# Mutations in a minibinder against a Kordiimonas tetratricopeptide repeat protein

The target is a tetratricopeptide repeat protein from Kordiimonas.

Target sequence: MNRMYALIGIGLIGAGFTAAQADPTTYHLSQDRYIASGNAALEEGRLEDALTSFRKAVKKNITARERTVTLNSICAVENILGNAEAAVEACDAAIAADDGYWKAYVNRGNARAALGNHEGAIEDYCRANDISPSQVSGTFEARCNAQS

Starting binder sequence: MRFRELSREERVEYVLELVEKLFPEVDARRPGVREVYKRILERQAEALGDATPEEVREALEEALSRPRDDPEAQFALLQNLLFLLEERRRRRG

Backbone model:
């Protein structure tokens, strides 16, 4: 089993959760090649190349889960590149695809803060905390409980 | 010790090394991954000058300790470091 080919990315480094199903043929047909290229670019630190690949992927007929994850990756990378308005747009689309995807709320919050919308950022951080308190509650719980 | 005594580049390297120590499950030794972490921290480097290394260590532990095997989450929360540091200052004032 080849773990490198199973990098079905969430964010900058994807973990291969379907490696047992990811034979070479299935990988090329069931896993979008632009998602794979985008994740490889992230692992190499090539952020702009990653965006190019991810944008191509979301124009294709990919699964709903792939769409949510890829849009969130676009949002995260746009944030890192300083493109906060583009990040909000991508995260809005990710949340529209799956309003339970807590990472998109953290990423949108980061983008909103960069744009000066601190109240909106706190709302997003608190939403992420509501969805997945075991993952983020230490970071946001104190703020949401004290200031909500 | 104060981060303002460090150059911007030194602040970034200090925090990057701290992340690598605190979260060894992050494969930050790979050059590409390290580069992404560095770019995340570079955007925050100016504001880090007002912090102490202890404040940064505590904020990183608070933010990153729970999403242990989730690099996507850790990258999102690392971008939140400046916000948390600013919140901590307000609470201590």
């Amino acid at each position: 089993m080849n773990r490198m080919y199973a990098l079905i990315g969430i964010g900058l480094i994807g973990a291969g959760f379907t490696a047992a199903q990811a034979d070479p043929t299935t990988y090329h047909l069931s896993q979008d090649r632009y998602i794979a290229s985008g994740n490889a670019a992230l692992e190499e630190g090539r952020l702009e190349d990653a965006l190019t690949s991810f944008r191509k992927a979301v124009k294709k007929n990919i699964t709903a889960r792939e769409r949510t994850v890829t849009l969130n990756s676009i949002c995260a990378v746009e944030n890192i590149l300083g493109n906060a308005e583009a990040a909000v747009e991508a995260c809005d689309a990710a949340i529209a695809a799956d309003d339970g995807y807590w990472k998109a709320y953290v990423n949108r919050g980061n983008a909103r803060a960069a744009l000066g919308n601190h109240e909106g950022a706190i709302e997003d951080y608190c939403r992420a905390n509501d969805i997945s308190p075991s993952q983020v509650s230490g970071t946001f719980e104190a703020r949401c409980n004290a200031q909500s | 010790m104060r981060f303002r005594e460090l150059s911007r580049e030194e602040r970034v390297e200090y925090v990057l090394e701290l992340v690598e120590k605190l979260f060894p499950e992050v494969d930050a030794r790979r050059p590409g991954v390290r580069e992404v972490y560095k770019r995340i921290l570079e955007r925050q480097a100016e504001a880090l000058g007002d912090a102490t290394p202890e404040e940064v260590r505590e904020a990183l532990e608070e933010a990153l300790s729970r999403p242990r095997d989730d690099p996507e989450a850790q990258f999102a929360l690392l971008q939140n470091l400046l916000f948390l540091l600013e919140e901590r200052r307000r609470r201590r004032g």

All structures and mutation effects described here are computed predictions rather than measurements.

## 1. Arg66Gln

Binder Arg66, in a loop, lies against target Ser134, Gln135 and Ser137. The Arg66Gln candidate is predicted to lose affinity relative to the starting design, which remains the reference. Glutamine only grazes Ser134 and Gln135, and the binder shifts, suggesting that arginine's reach helps hold this target loop.

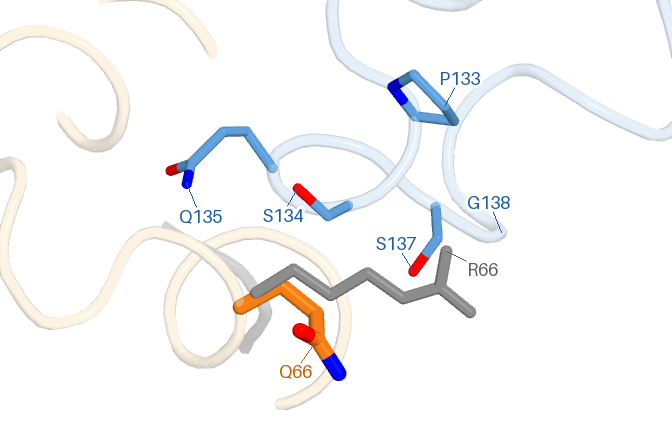
Arg66Gln near target Ser134, Gln135 and Ser137, with the old side chain gray, the new one orange and target residues blue. Dashes in these pictures mark polar contacts in a single prediction; the text counts only contacts that most of the models share.

## 2. Asn80Thr

In binder helix 5, Asn80 hydrogen-bonds to target Asn110 and Tyr125 and rests against Tyr125 and Phe140. Asn80Thr likely makes a tighter binder, and becomes the reference. Threonine gives up both hydrogen bonds but keeps the aromatic contacts, while binder Gln79 and Phe83 reach target Asn110 and His118, respectively. A compact, less polar residue may fit better beside the rings.

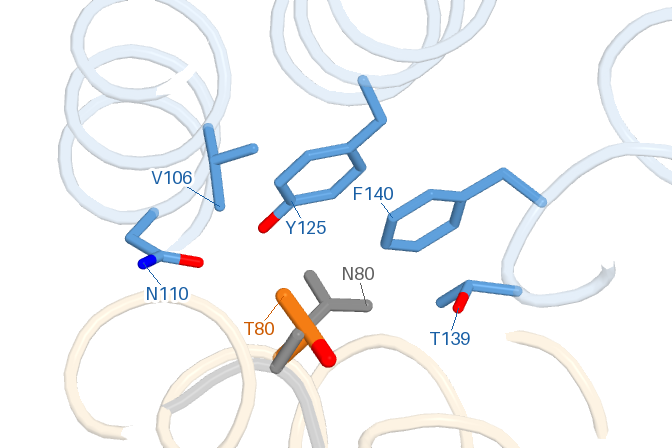
Asn80Thr with target Asn110, Tyr125 and Phe140.

## 3. Asp70Leu

Binder loop residue Asp70 forms a salt bridge with target Lys103. The model indicates severely impaired binding for Asp70Leu, and cannot place the binder reliably. Leucine cannot pair with lysine's charge, so the missing salt bridge is a plausible cause.

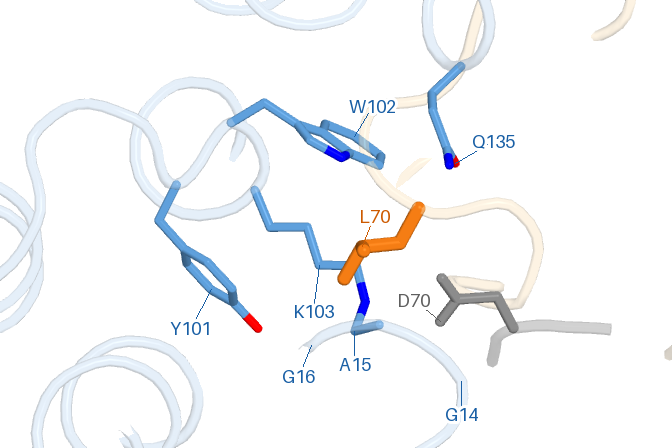
Asp70Leu, superposed on the reference pose, near target Trp102 and Lys103.

## 4. Glu35Leu/Arg39Pro/Arg90Glu

In binder helix 3, Glu35 touches target Gly45, while Arg39 rests on Leu47 and pairs with Glu48. Binder Arg90, in helix 5, brushes target His118. If tested, this candidate is expected to fall far behind the reference. No dependable complex emerges. Proline could disrupt helix 3 as well as remove a salt bridge, but the three effects cannot be separated.

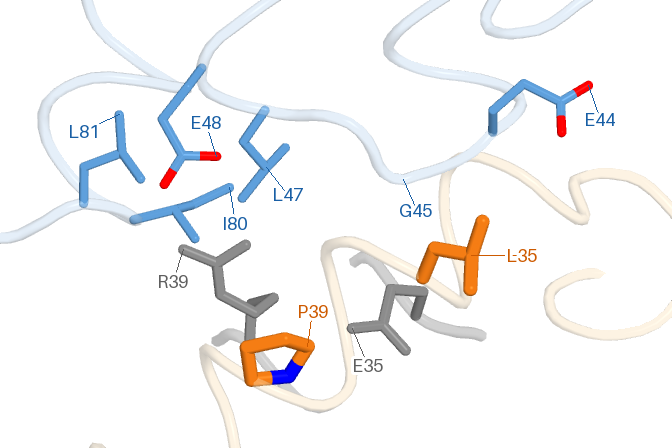
Glu35Leu and Arg39Pro, superposed on the reference pose, near target Gly45, Leu47 and Glu48.

## 5. Arg68His/Asp70Phe/Glu87Trp

Binder loop residue Arg68 has no steady partner, Asp70 pairs with target Lys103, and Glu87 in helix 5 hydrogen-bonds to target His118 and touches Arg143. Carrying these mutations, the binder is predicted to bind much worse than the reference. His68 hydrogen-bonds to target Gln135, but both new aromatics at 70 and 87 barely engage, and the pose moves. Losing two acids beside basic target residues may outweigh the new bonds.

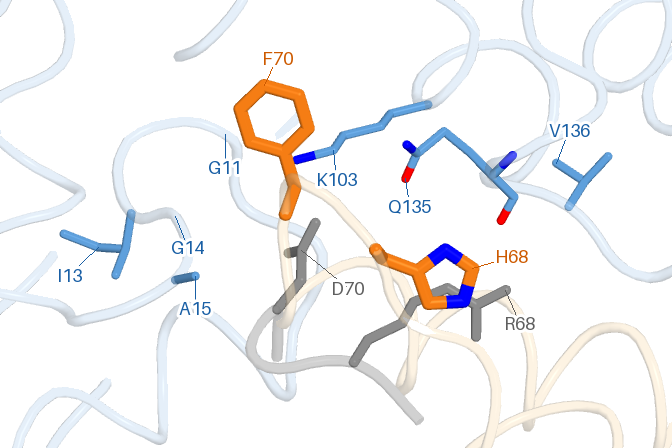
Arg68His and Asp70Phe near target Ile13, Lys103 and Gln135.

## 6. Glu62Arg

Glu62, in binder helix 4, lies against target Thr139. According to the model, Glu62Arg leaves binding essentially unaffected, so the reference stands. Residue 62 now makes backbone-mediated hydrogen bonds with Thr139, which may explain why charge reversal is tolerated.

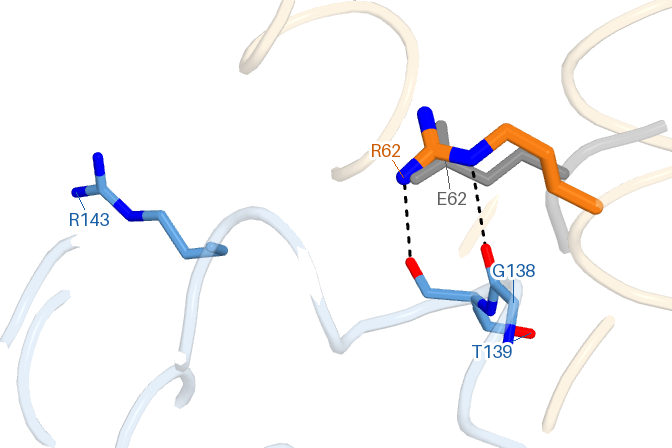
Glu62Arg with target Gly138, Thr139 and Arg143.

## 7. Ile40Gly

Ile40, in binder helix 3, sits against target Ile80. The Ile40Gly candidate is expected to lose affinity. The contact disappears, and as the binder shifts, its Ala73 and Ala76 leave target Trp102 and Val106. Glycine probably costs both hydrophobic packing and helix stability.

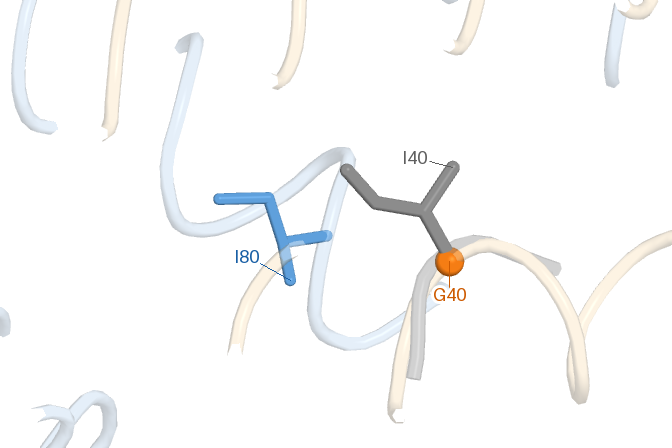
Ile40Gly opposite target Ile80.

## 8. Pro67His

Binder loop residue Pro67 makes no lasting target contact. Pro67His likely tightens binding, and is carried forward as the reference. Histidine lies against target Trp102 and hydrogen-bonds to the side chain and backbone of Gln135. Binder Arg66 and Thr80 also gain hydrogen bonds, to target Ser134 and Asn110, respectively. A polar ring seems well suited to a site offering both aromatic surface and hydrogen-bond partners.

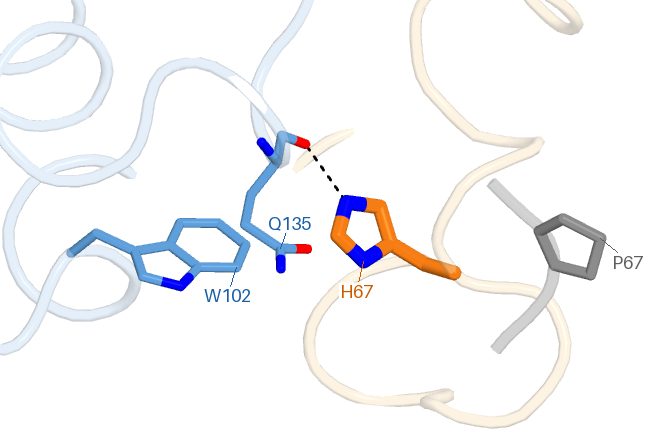
Pro67His with target Trp102 and Gln135, the earlier binder superposed on the new pose.

## 9. Gln79Tyr

Gln79, in binder helix 5, only skims target Asn79, Ile80 and Asn110. The prediction for Gln79Tyr is greatly impaired binding. Tyrosine contacts both asparagines and hydrogen-bonds to the Asn79 backbone, but the pose shifts and binder Thr80 loses its hydrogen bonds to Asn110. In this arrangement, accommodating the ring may cost more than it returns.

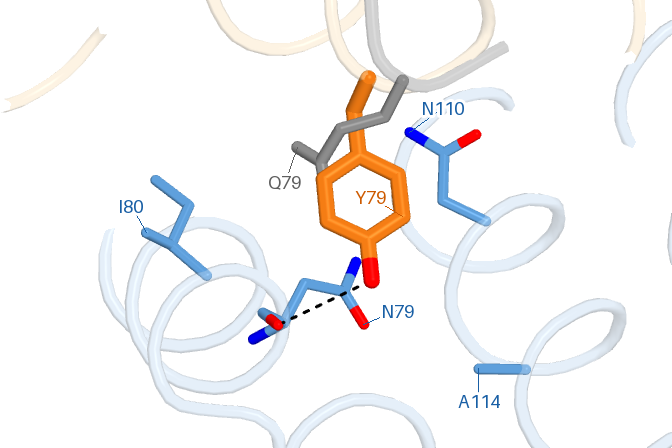
Gln79Tyr with target Asn79, Ile80 and Asn110.

## 10. Gln79Ile

The same lightly engaged binder glutamine becomes isoleucine. If tested, Gln79Ile should come out behind the reference, according to the prediction. Isoleucine touches target Asn110, but binder Thr80 again loses its bonds to that residue, suggesting that the replacement disturbs its neighbor.

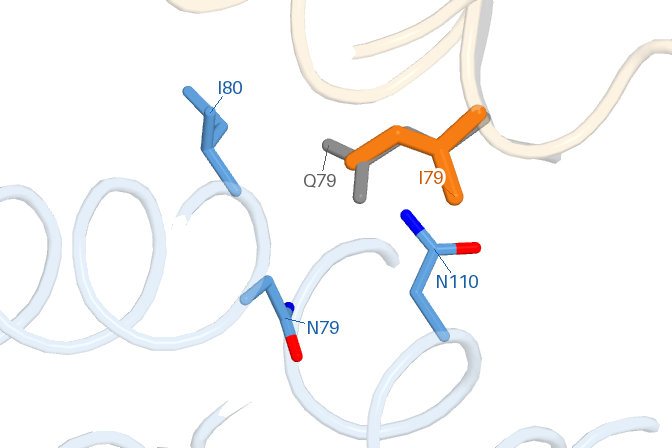
Gln79Ile with target Asn79, Ile80 and Asn110.

## 11. Arg57Glu/Glu62Asp/Leu77Met

In binder helix 4, Arg57 has no steady partner and Glu62 now only grazes target Ser137, Gly138 and Thr139. Leu77, in helix 5, lightly touches target Val106, Gln135 and Phe140. With these mutations, the binder is predicted to bind better, and all three enter the reference.

Asp62 hydrogen-bonds to target Ser137, Thr139 and the backbone of Gly138 and Thr139. Met77 settles against target Val106, Val136 and Phe140, while Glu57 stays unengaged. The pose adjusts, bringing binder His67 to the target Val136 backbone and costing Thr80 its backbone bond to target Asn110. A short hydrogen-bond acceptor and a flexible hydrophobic chain plausibly suit their sites, though neither is tested alone.

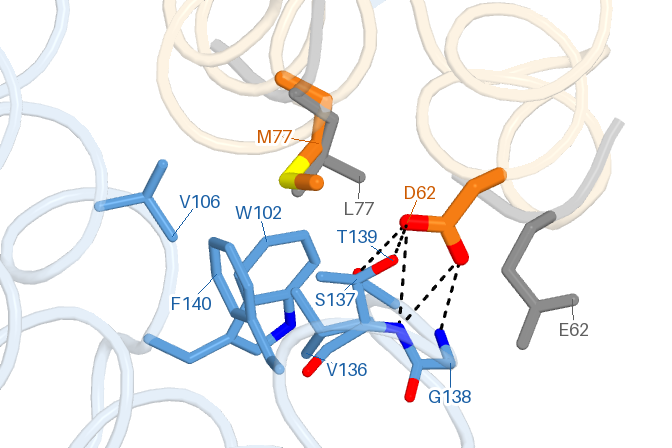
Glu62Asp and Leu77Met with target Val106, Val136, Ser137, Thr139 and Phe140.

## 12. Glu72Asn

Glu72, in binder helix 5, hydrogen-bonds to target Asn72 and Tyr101 and forms a salt bridge with Lys103. According to the model, Glu72Asn decreases binding. The binder shifts, leaving the asparagine against target Leu42 alone. It probably lacks the length and charge to maintain the polar network.

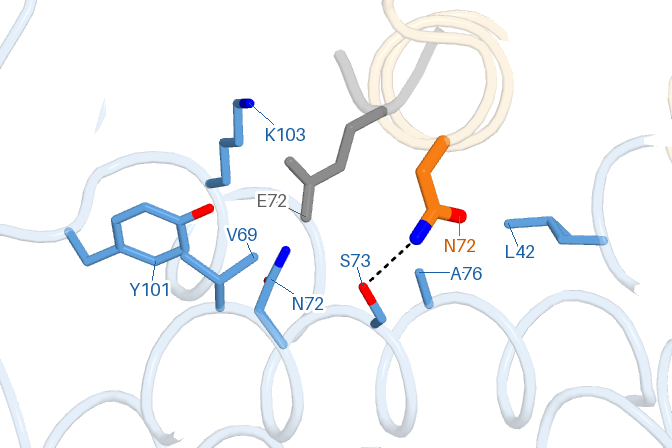
Glu72Asn with target Leu42, Asn72, Tyr101 and Lys103.

## 13. Gln79Tyr

This mutation recurs in the current reference, where binder Gln79 rests against target Asn110. The candidate is predicted to keep roughly the same affinity and is not retained. Tyrosine makes the same contacts as in candidate 9, now without displacing the binder. The Thr80 backbone bond to target Asn110 is already absent, so there may be less to lose: a mutation's effect depends on its background.

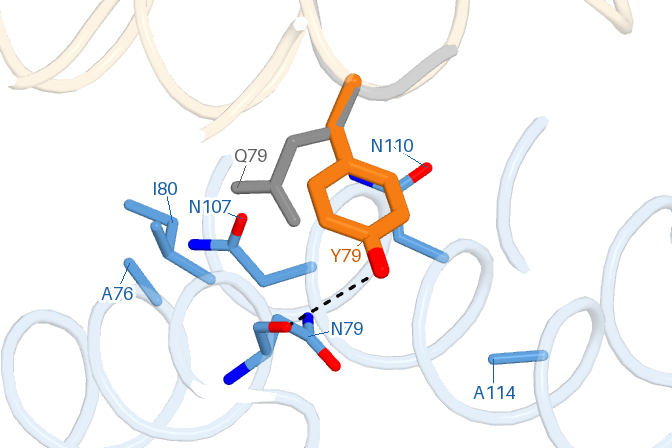
Gln79Tyr with target Asn79, Ile80 and Asn110.

## 14. Glu35Asp/Val36Trp/Glu87Lys

Binder Glu35 and Val36, in helix 3, touch target Gly45 and Leu47, respectively, while binder Glu87 contacts target Thr139 and pairs with Arg143. Together, the mutations likely make a far looser binder. Asp35 loses contact, Trp36 spreads across target Leu42, Leu47 and Ile80, and Lys87 meets Gly138 and Ala142 instead of Arg143. The pose shifts and binder Asp62 loses several hydrogen bonds. Added bulk and charge reversal could both contribute.

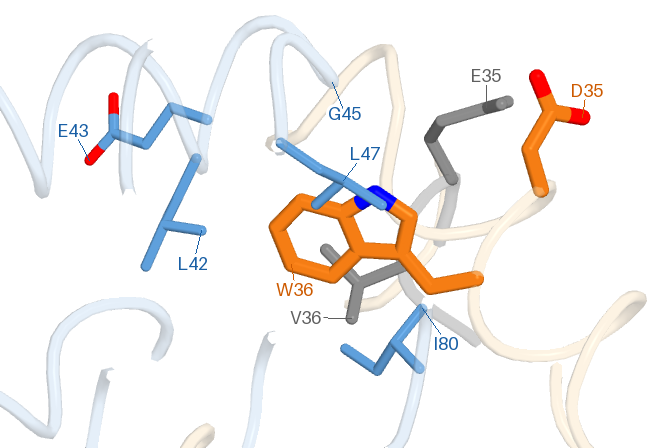
Glu35Asp and Val36Trp near target Leu42, Gly45, Leu47 and Ile80.

## 15. Gln79Lys

Binder Gln79, beside target Asn110, becomes lysine. The model indicates impaired binding for Gln79Lys. Lysine touches target Asn79 and Asn110 without forming a salt bridge, while helix 3 loses contacts and binder Asp62 releases target Gly138. The local contacts do not explain these distant losses.

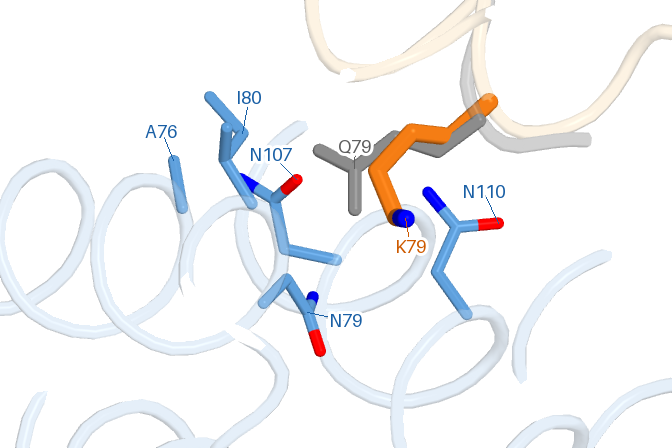
Gln79Lys with target Asn79, Ile80 and Asn110.

## 16. Ile40Leu/Pro71Glu/Arg88Glu

Binder Ile40 contacts target Ile80. In binder helix 5, Pro71 has no steady partner and Arg88 hydrogen-bonds to target Thr139. If tested, this candidate is expected to trail the reference. Leu40 retains its contact, Glu71 brushes the like-charged target Glu43, and Glu88 disengages. The lost hydrogen bond and rearranged helix 3 contacts may matter, but no single mutation can be blamed.

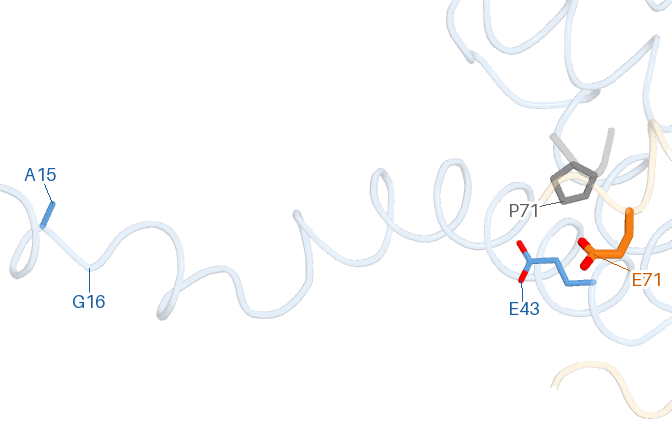
Pro71Glu near target Ala15, Gly16 and Glu43.

## 17. Glu72Arg

Binder Glu72 links target Asn72, Tyr101 and Lys103. Carrying Glu72Arg, the binder is predicted to bind far worse than the reference, and its placement becomes uncertain. Arginine would put a positive charge near Lys103, which, together with candidate 12, suggests that this position needs an acid.

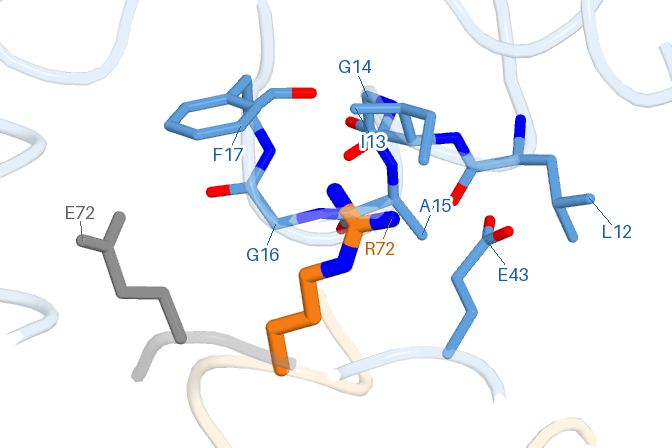
Glu72Arg, superposed on the reference pose, near target Leu12 to Phe17 and Glu43.

## The final design and what the target favors

Candidate 11 is the best overall, carrying Arg57Glu/Glu62Asp/Pro67His/Leu77Met/Asn80Thr. It has a confidently modelled interface and is predicted to bind far better than the starting design.

Final binder sequence: MRFRELSREERVEYVLELVEKLFPEVDARRPGVREVYKRILERQAEALGDATPEEVEEALEDALSRHRDDPEAQFAMLQTLLFLLEERRRRRG

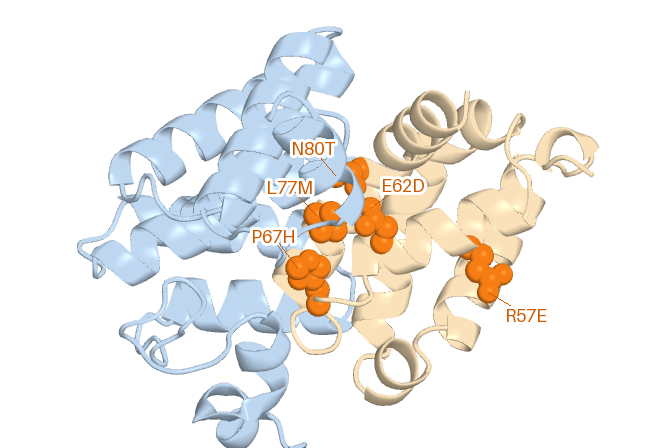
The final complex, with the target pale blue, the binder pale orange and the mutated side chains as orange spheres.

The predictions favor acids at binder positions 70 and 72, facing target Lys103. Along the target loop from Ser134 into Thr139, they favor a long arginine at 66, histidine at 67 and, with less certainty, aspartate at 62. Binder Glu87 and Arg88 add polar contacts with target Arg143 and Thr139, although neither is varied alone.

The modelled packing runs along binder helix 5: alanines at 73 and 76 against target Trp102 and Val106, methionine at 77 reaching Phe140, and compact Thr80 and aromatic Phe83 against Tyr125. In binder helix 3, Val36 and Ile40 supply aliphatic contacts with target Leu47 and Ile80.

The predictions discourage removing the acids near target Lys103, shortening binder Arg66 or stripping the side chain from position 40. Proline at 39 and tryptophan at 36 are suspect, though seen only in combinations. No replacement tried improves on binder Gln79, so additional local contacts appear worthwhile only when the surrounding interface stays intact.